# Tuning an antibody against 3-hydroxyacyl-ACP dehydratase

The starting design is an antibody Fv set against a 3-hydroxyacyl-ACP dehydratase from Bacteroidota. Every structure and change in binding here is predicted, not measured.

Target: MTNAQPYIPQQPPFVMVDYLLECSEHSAVTQFSIRPENIFVQNGQLAEPGLIENIAQTAAAQAGFISHKAGLPPPVGFIASIDNLEIFALPAVEKTLTSTVEVTNRVFNVAIISGKVACGGQMLARCEMKIFLQPGE

Starting design: VH: QVQLVESGGGLVKPGGSLRLSCAASGFSLGFYLTSWVRQAPGKGLEWVGRIQSKPNGSTTDYAAPVKGRFTFSRDDSKNTLYLQMSSLKTEDTALYYCTTWLTLPSFGILSIGYWGQGTLVTVSS VL: DIQMTQSPSSLSASVGDRVTITCRASQSINIFLNWYQQKPGKAPKFLIYAADVLEGGVPSRFRGSGSGTDFTLTISSLQPEDFATYYCQQLGSTPWTFGQGTKVEIK

The two are predicted to dock like this:
Amino acid sequence: MTNAQPYIPQQPPFVMVDYLLECSEHSAVTQFSIRPENIFVQNGQLAEPGLIENIAQTAAAQAGFISHKAGLPPPVGFIASIDNLEIFALPAVEKTLTSTVEVTNRVFNVAIISGKVACGGQMLARCEMKIFLQPGE
Amino acid sequence: QVQLVESGGGLVKPGGSLRLSCAASGFSLGFYLTSWVRQAPGKGLEWVGRIQSKPNGSTTDYAAPVKGRFTFSRDDSKNTLYLQMSSLKTEDTALYYCTTWLTLPSFGILSIGYWGQGTLVTVSS
Amino acid sequence: DIQMTQSPSSLSASVGDRVTITCRASQSINIFLNWYQQKPGKAPKFLIYAADVLEGGVPSRFRGSGSGTDFTLTISSLQPEDFATYYCQQLGSTPWTFGQGTKVEIK
């Protein structure tokens, strides 16, 4: 169980992943506990943008960990599209999310990922994302 | 079901004030960036300004012609954004649209939102 | 401010024609450009975002392309419901300026 924060560019209060549980060239699994003060919490629940951001930061953590293993700085990227988004339920505060991303295609500076987030074995959301990598400064 | 409904338009004299409302249903407005766009009769689209989502600090930005005269505010308990307009001029006459945009803190702006139907503001003596 | 120059300002075309509309930004906006369709008396409708991503329900005859400063909207075979005014909008930096619009009329 590895702290995910060193592998993502976001800083508190924007951090939406806690631990990197598994990571490979093609996938990653993260864990995140929903705190009441989280910026995407309303009425005791994490809102759908929080689930989307959790998946996005899982993808960022995967890319950052792989770059770190290669001795390179974390890549800078942006989401160009979110496709096939399905939100099945919103989780309450204090619950722990387990999120999985898989890199399904990679063409030049574009990664296509499939992501999902679950709580207690129940799938909460899934989508596909197209992520463009930007040149660093 | 996502819906945006603008209201509060009407006739006002130059120099007057008016408050427009943008009420959201089916989602929590505070987690989205909201932008106003206006269209004068027979003219093109003109960006008026935007207010960021709460996670991105609720910062505001305004087009130069309206800066200092228009102010955004958001009431989360009513799921409603307000556009307070003051010192109105005849060139502010337009149909005002409210739009929403998903923004993620680290990745930018995604067009996952609706346009409202618009509310007409007429500034005339 | 980033100026958006849209061409042409109007055009006449027949059903089945290939139509090309361009937008040029006064400085780079990466891929942060949207296209909108507006019919008379209606609110604008999202057509394309991020330069080339079709909004859900938009027919595949619409195609966006470009990056940086030069962007194109193409309709491969014009249909009767496509007669409308089209706008581009940059979202690279505030103010998020629009092009002046392109009116597509039936010939």

Numbering is sequential along each chain. Antibody residues are labelled heavy or light; all others belong to the target.

CDR-H3 supplies most of the interface. Heavy Leu104 lies against Ile52 and Glu53, heavy Ser106 hydrogen-bonds to Gln10 and Glu53, and heavy Phe107 meets Ala56 and Ile79. Elsewhere, heavy Phe31 covers a patch around Phe40, and light Ile31 touches Phe78 and Phe132.

## 1. Heavy P105I and L110V, light V53Y

Heavy Pro105 touches Phe14 and Glu53, heavy Leu110 meets Ile82, and light Val53 grazes Ala80 and Ser81. This mutant is predicted to bind about as tightly as the start, which remains the working design.

Heavy Ile105 adds Phe40, heavy Val110 adds Ile79, and light Tyr53 reaches Lys130. Heavy Ser106 loses its bond to Gln10, perhaps cancelling those gains.

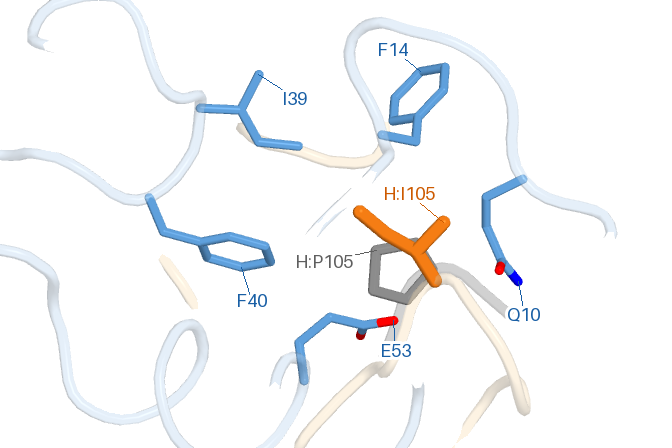
Heavy P105I, with the old side chain gray, the new one orange, and target residues including Phe14, Phe40 and Glu53 blue. The close-ups each come from a single predicted structure, whose polar contacts are dashed; the text goes by what most predictions agree on, which may be fewer bonds.

## 2. Heavy P105N

The proline beside Phe14 and Glu53 now changes alone. Asparagine presumably makes the binder inferior to the working design, and is dropped.

It keeps Phe14 and bonds to Glu53 through its backbone, but no longer nestles against that residue, and the Gln10 bond goes again. A polar side chain may fill this site poorly.

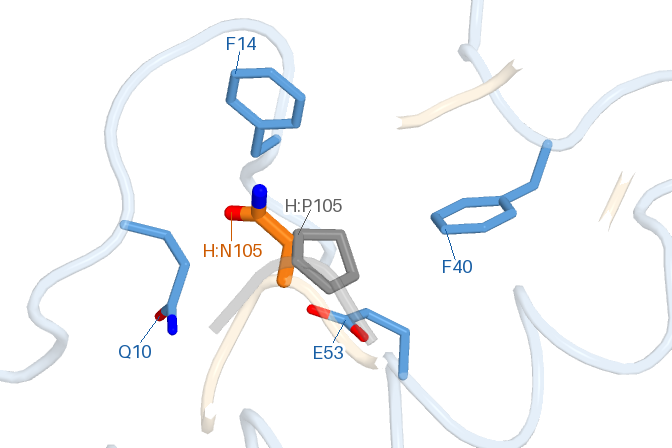
Heavy P105N beside Gln10, Phe14, Phe40 and Glu53.

## 3. Heavy F31W, light Y49Q

Heavy Phe31 covers Phe40, Gln42, Ala47 and Pro49, while light Tyr49, a framework residue, leans on Ser81. The pair seems to hurt predicted binding and is left behind.

Tryptophan keeps the patch and adds a hydrogen bond to Gln42, but glutamine only skims Ala80 and Ser81. Losing the tyrosine ring is a plausible cause.

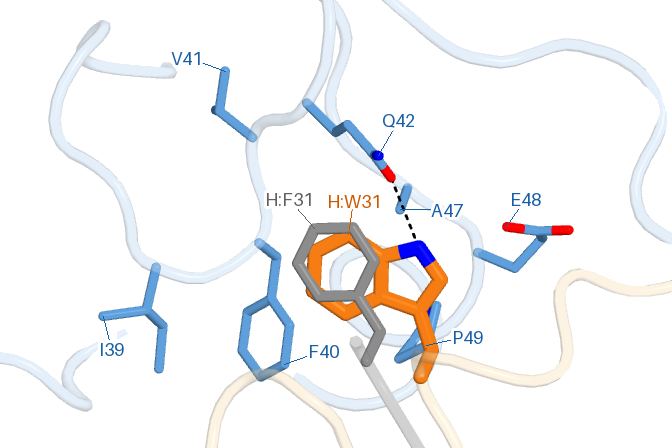
Heavy F31W among Phe40, Gln42, Ala47 and Pro49.

## 4. Heavy L110T

Heavy Leu110 rests on Ile82, in a target strand. With threonine, computed binding strength grows, and L110T joins the working design.

The Ile82 contact survives, heavy Ser111 gains a hydrogen bond to that residue's backbone, and heavy Phe107 reaches Ile131. A compact, branched, partly polar residue may let the loop settle against the strand.

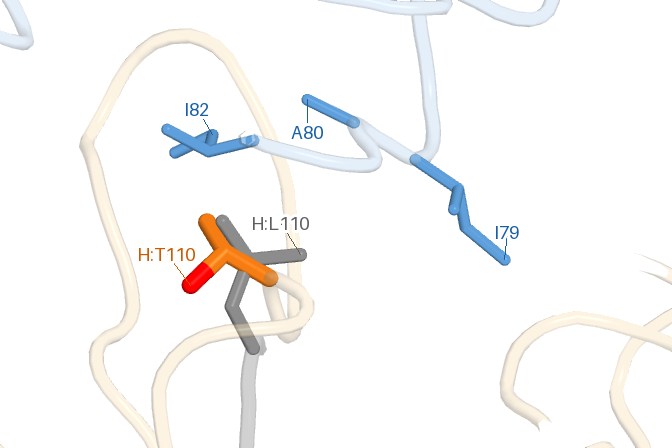
Heavy L110T near Ile79, Ala80 and Ile82.

## 5. Heavy P55E and P105L

Heavy Pro55 touches Ile39; heavy Pro105 meets Phe14, Phe40 and Glu53. The mutant is modelled as a far looser binder and is discarded.

Leucine retains its predecessor's partners, while glutamate trades Ile39 for Phe40. A charge on this hydrophobic patch could be costly, as could freeing two loops from proline's constraint.

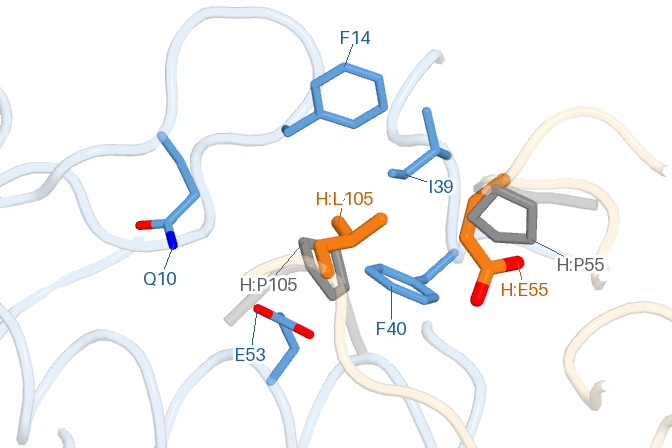
Heavy P105L and P55E with Phe14, Ile39, Phe40 and Glu53.

## 6. Heavy L104F and T110S, light A50S

Heavy Leu104 contacts Pro49, Ile52 and Glu53, heavy Thr110 touches Ile82, and light Ala50 meets Phe132. These substitutions are expected to make a far inferior binder, so none is kept.

Phenylalanine leaves Pro49 for Ile79 and Ile82, heavy Ser110 hardly reaches the target, and light Ser50 turns to Ala80. Heavy Ser106 loses hydrogen bonds, suggesting a disturbed loop tip.

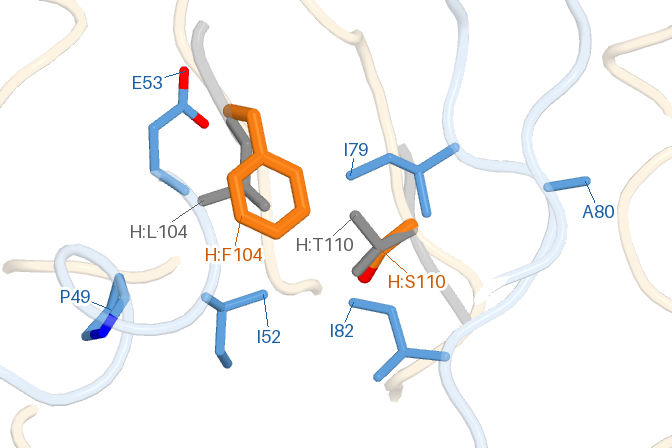
Heavy L104F and T110S near Ile52, Glu53, Ile79 and Ile82.

## 7. Heavy S28D, F107L and T110V

Heavy Ser28 brushes Gln42, heavy Phe107 spans Ala56, Gly77 through Ala80, and Ile131, and heavy Thr110 meets Ile82. The combination seems to hurt modelled binding and is set aside.

Aspartate bonds to Gln42 and valine holds Ile82, but leucine gives up Gly77 through Ile79. It probably cannot cover the surface that the ring does.

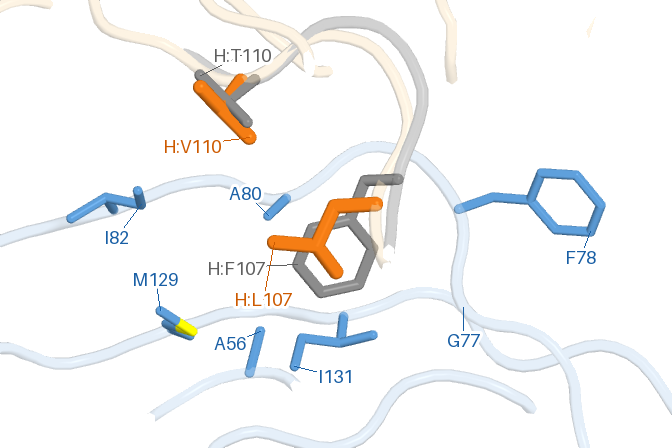
Heavy F107L and T110V with Ala56, Phe78, Ile82 and Ile131.

## 8. Heavy P55L and S111N

Heavy Pro55 touches Ile39, and heavy Ser111 bonds to the backbones of Ala80 and Ile82. Predicted binding strengthens, and both substitutions carry forward.

Leucine spreads across Phe14, Ile39 and Phe40, a natural match for those oily side chains. Asparagine keeps the Ile82 bond while pressing against Ser81 and Ile82. Either or both could account for the gain.

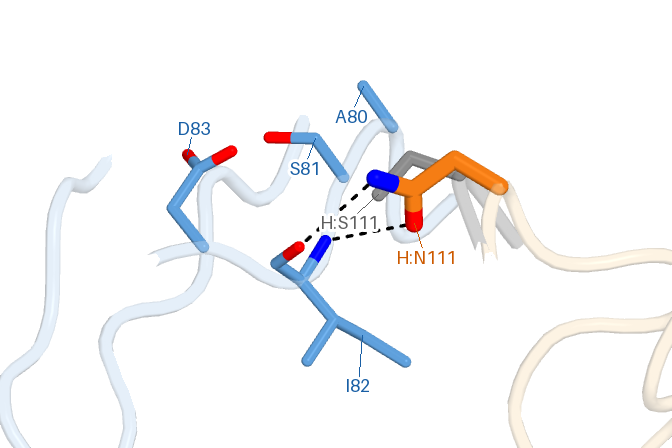
Heavy S111N alongside Ala80, Ser81, Ile82 and Asp83.

## 9. Heavy F27W and N111Q, light I31M

Heavy Phe27 grazes Glu48, light Ile31 grazes Phe78, and heavy Asn111 bonds to Ile82. The result is a much looser predicted binder, and the working design stands.

Tryptophan and methionine both gain contact, but glutamine has no stable hold on the target. Its extra carbon may put the amide out of register with the Ile82 backbone.

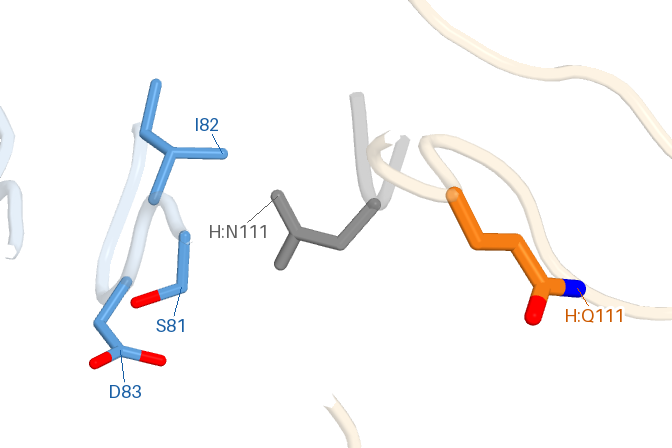
Heavy N111Q beside Ser81, Ile82 and Asp83.

## 10. Heavy F31L, Y32K and F107Y

Heavy Phe31 covers the Phe40 patch, heavy Tyr32 skims Glu48, and heavy Phe107 touches Ala56, Ile79, Ile82 and Met129. Replacing them presumably makes the binder far inferior, and all three stay.

The antibody cannot be placed reliably, so contacts offer no explanation.

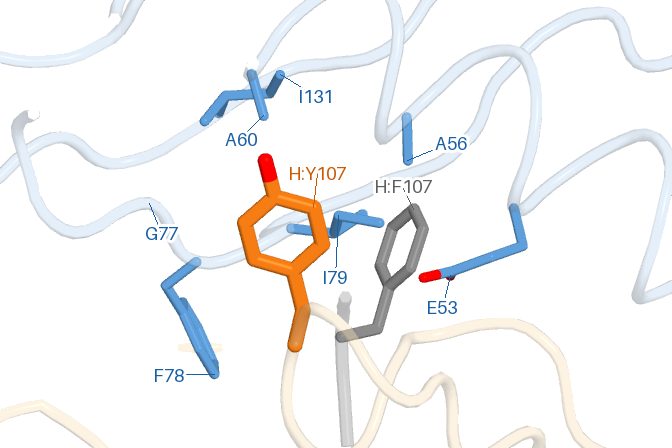
Heavy F107Y with Ala56, Phe78, Ile79 and Ile131.

## 11. Heavy F27Y and S106F

Heavy Phe27 brushes Glu48, while heavy Ser106 bonds to Gln10 and Glu53. The pair seems not to matter for predicted binding and is not adopted.

Tyrosine remains peripheral. Phenylalanine forfeits the hydrogen bonds but lies against Gln10, and heavy Phe107 gains Glu53 and Gln57. New packing may compensate for the lost bonds.

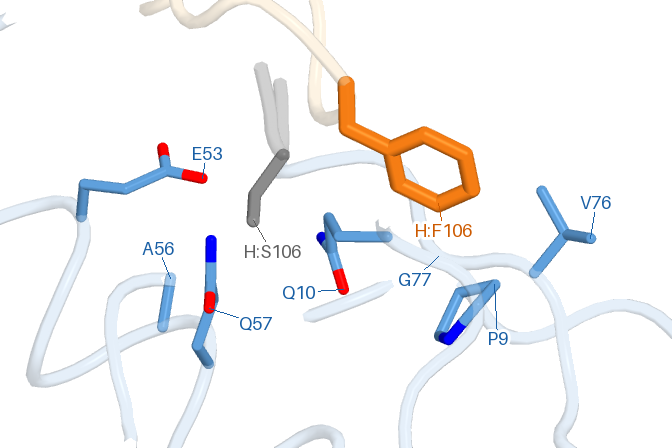
Heavy S106F near Gln10, Glu53 and Gln57.

## 12. Heavy F31I and I112P, light Y49G

Heavy Phe31 sits on the Phe40 patch, heavy Ile112 on Ile82, and light Tyr49 on Ala80. Computed binding strength shrinks sharply, and the mutant is dropped.

Isoleucine retains only Pro49, proline and glycine make no lasting contact, and the antibody shifts, breaking heavy Asn111's bond to Ile82. Too many supports probably vanish together.

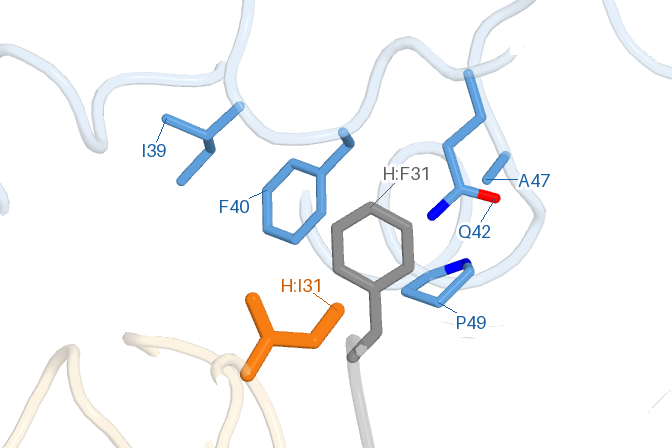
Heavy F31I with Phe40, Gln42, Ala47 and Pro49.

## 13. Heavy L55V, L104A and S106K

Heavy Leu55 covers Phe14, Ile39 and Phe40; heavy Leu104 bridges Phe40 and the helix bearing Glu53; heavy Ser106 bonds to Gln10 and Glu53. This mutant is predicted to bind far more loosely and goes no further.

Valine keeps only Ile39, alanine scarcely reaches the target, and lysine finds no stable partner. Lost hydrophobic contact likely contributes, with nothing replacing the serine's bonds.

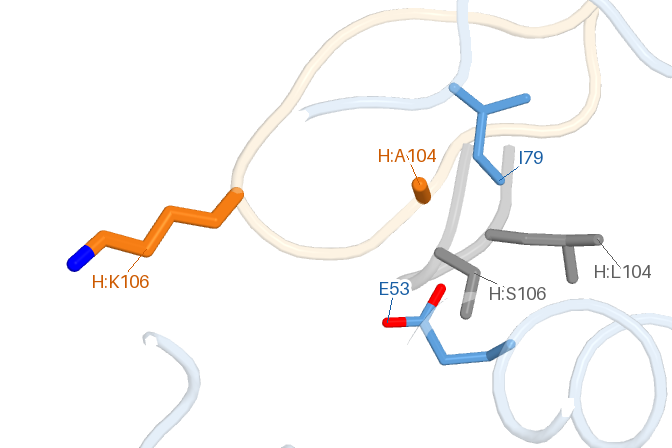
Heavy S106K and L104A near Glu53 and Ile79, with the old binder overlaid on the new pose.

## 14. Heavy L102A, F107W and I112A

Heavy Leu102 touches Pro49, heavy Phe107 occupies the site by Ala56 and Ile79, and heavy Ile112 meets Ile82. Expected binding is far inferior, so the working design holds.

No dependable pose emerges. Trimming two hydrophobic residues while enlarging a third might spoil the loop's fit, but that is conjecture.

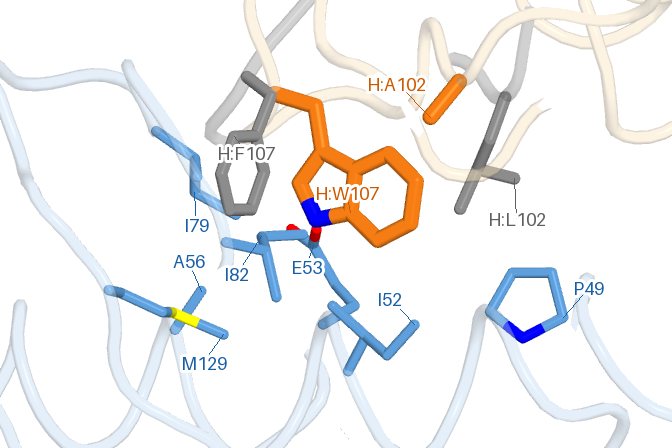
Heavy F107W and L102A with Pro49, Ala56, Ile79 and Met129.

## 15. Heavy G30R and G113A, light F32L

Neither heavy-chain glycine consistently touches the target, while light Phe32 meets Phe78. The trio seems to help predicted binding and enters the working design.

Arginine bonds to the Ile39 backbone, leucine reaches both Phe78 and Ile79, and heavy Phe107 shifts toward Phe78, Ala80 and Ile131. Alanine stays out of contact, though it may stiffen CDR-H3. Their contributions cannot be separated.

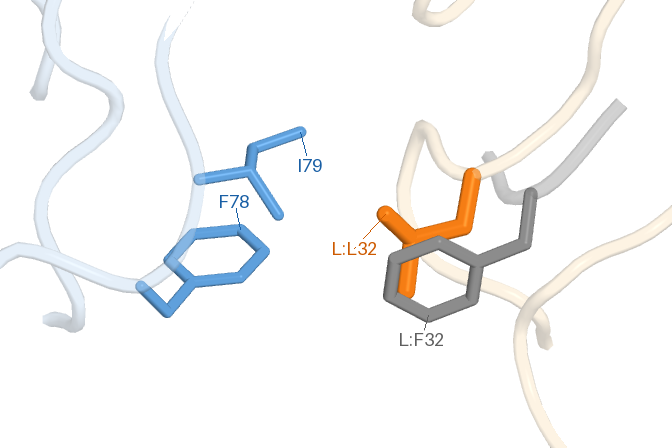
Light F32L beside Phe78 and Ile79.

## 16. Heavy L104F, light Y49I

Heavy Leu104 touches Phe40, Pro49, Ile52 and Glu53. Light Tyr49 lies along Ala80 and Ser81, bonding to the Ala80 backbone. Modelled binding strength shrinks, and neither substitution is kept.

Phenylalanine adds Ile79, but heavy Pro105 loses Phe40 and Glu53, which suggests crowding. Isoleucine cannot replace the tyrosine's bond and merely brushes Ala80, so either change may be responsible.

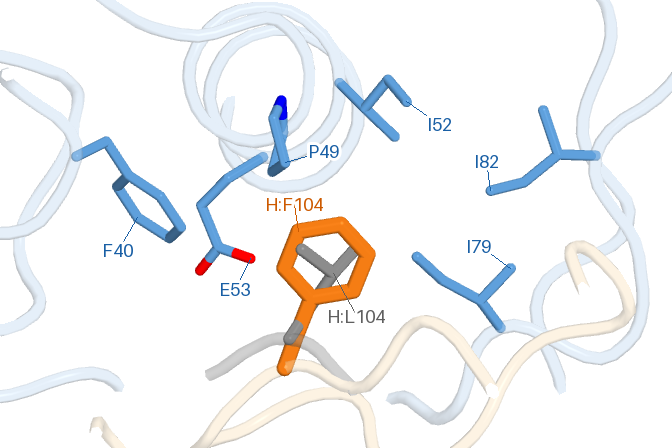
Heavy L104F among Phe40, Pro49, Ile52, Glu53 and Ile79.

## What this target wants

The best design is mutant 15, carrying heavy G30R, P55L, L110T, S111N and G113A with light F32L. It is predicted to bind far better than the start, with a confidently modelled interface.

Final design: VH: QVQLVESGGGLVKPGGSLRLSCAASGFSLRFYLTSWVRQAPGKGLEWVGRIQSKLNGSTTDYAAPVKGRFTFSRDDSKNTLYLQMSSLKTEDTALYYCTTWLTLPSFGITNIAYWGQGTLVTVSS VL: DIQMTQSPSSLSASVGDRVTITCRASQSINILLNWYQQKPGKAPKFLIYAADVLEGGVPSRFRGSGSGTDFTLTISSLQPEDFATYYCQQLGSTPWTFGQGTKVEIK

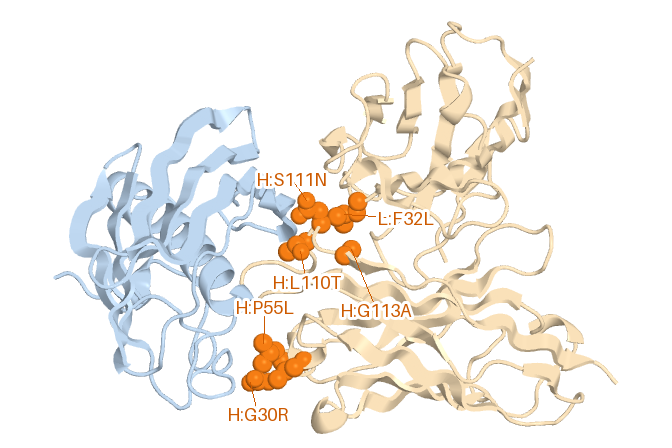
The final complex, with the target pale blue, the binder pale orange, and side chains that differ from the start as orange spheres.

The predictions favor closely fitted hydrophobic side chains: phenylalanine at heavy 31 and 107, leucine at heavy 55, 102 and 104, proline at heavy 105, and isoleucine at heavy 112. Light Ile31 and Leu32 extend that coverage over Phe78 and Ile79.

They also favor hydrogen bonds to the target's backbone, from heavy Arg30 to Ile39, heavy Asn111 to Ile82, and light Tyr49 to Ala80. Threonine at heavy 110 is the only gain isolated by a single substitution; most other preferences are inferred from combinations. Heavy Ser106's bonds appear replaceable when packing compensates.

The predictions argue against asparagine at heavy 105 and, more tentatively, against a negative charge at heavy 55, resizing heavy 104 or 107, lengthening heavy 111, or removing the ring at light 49.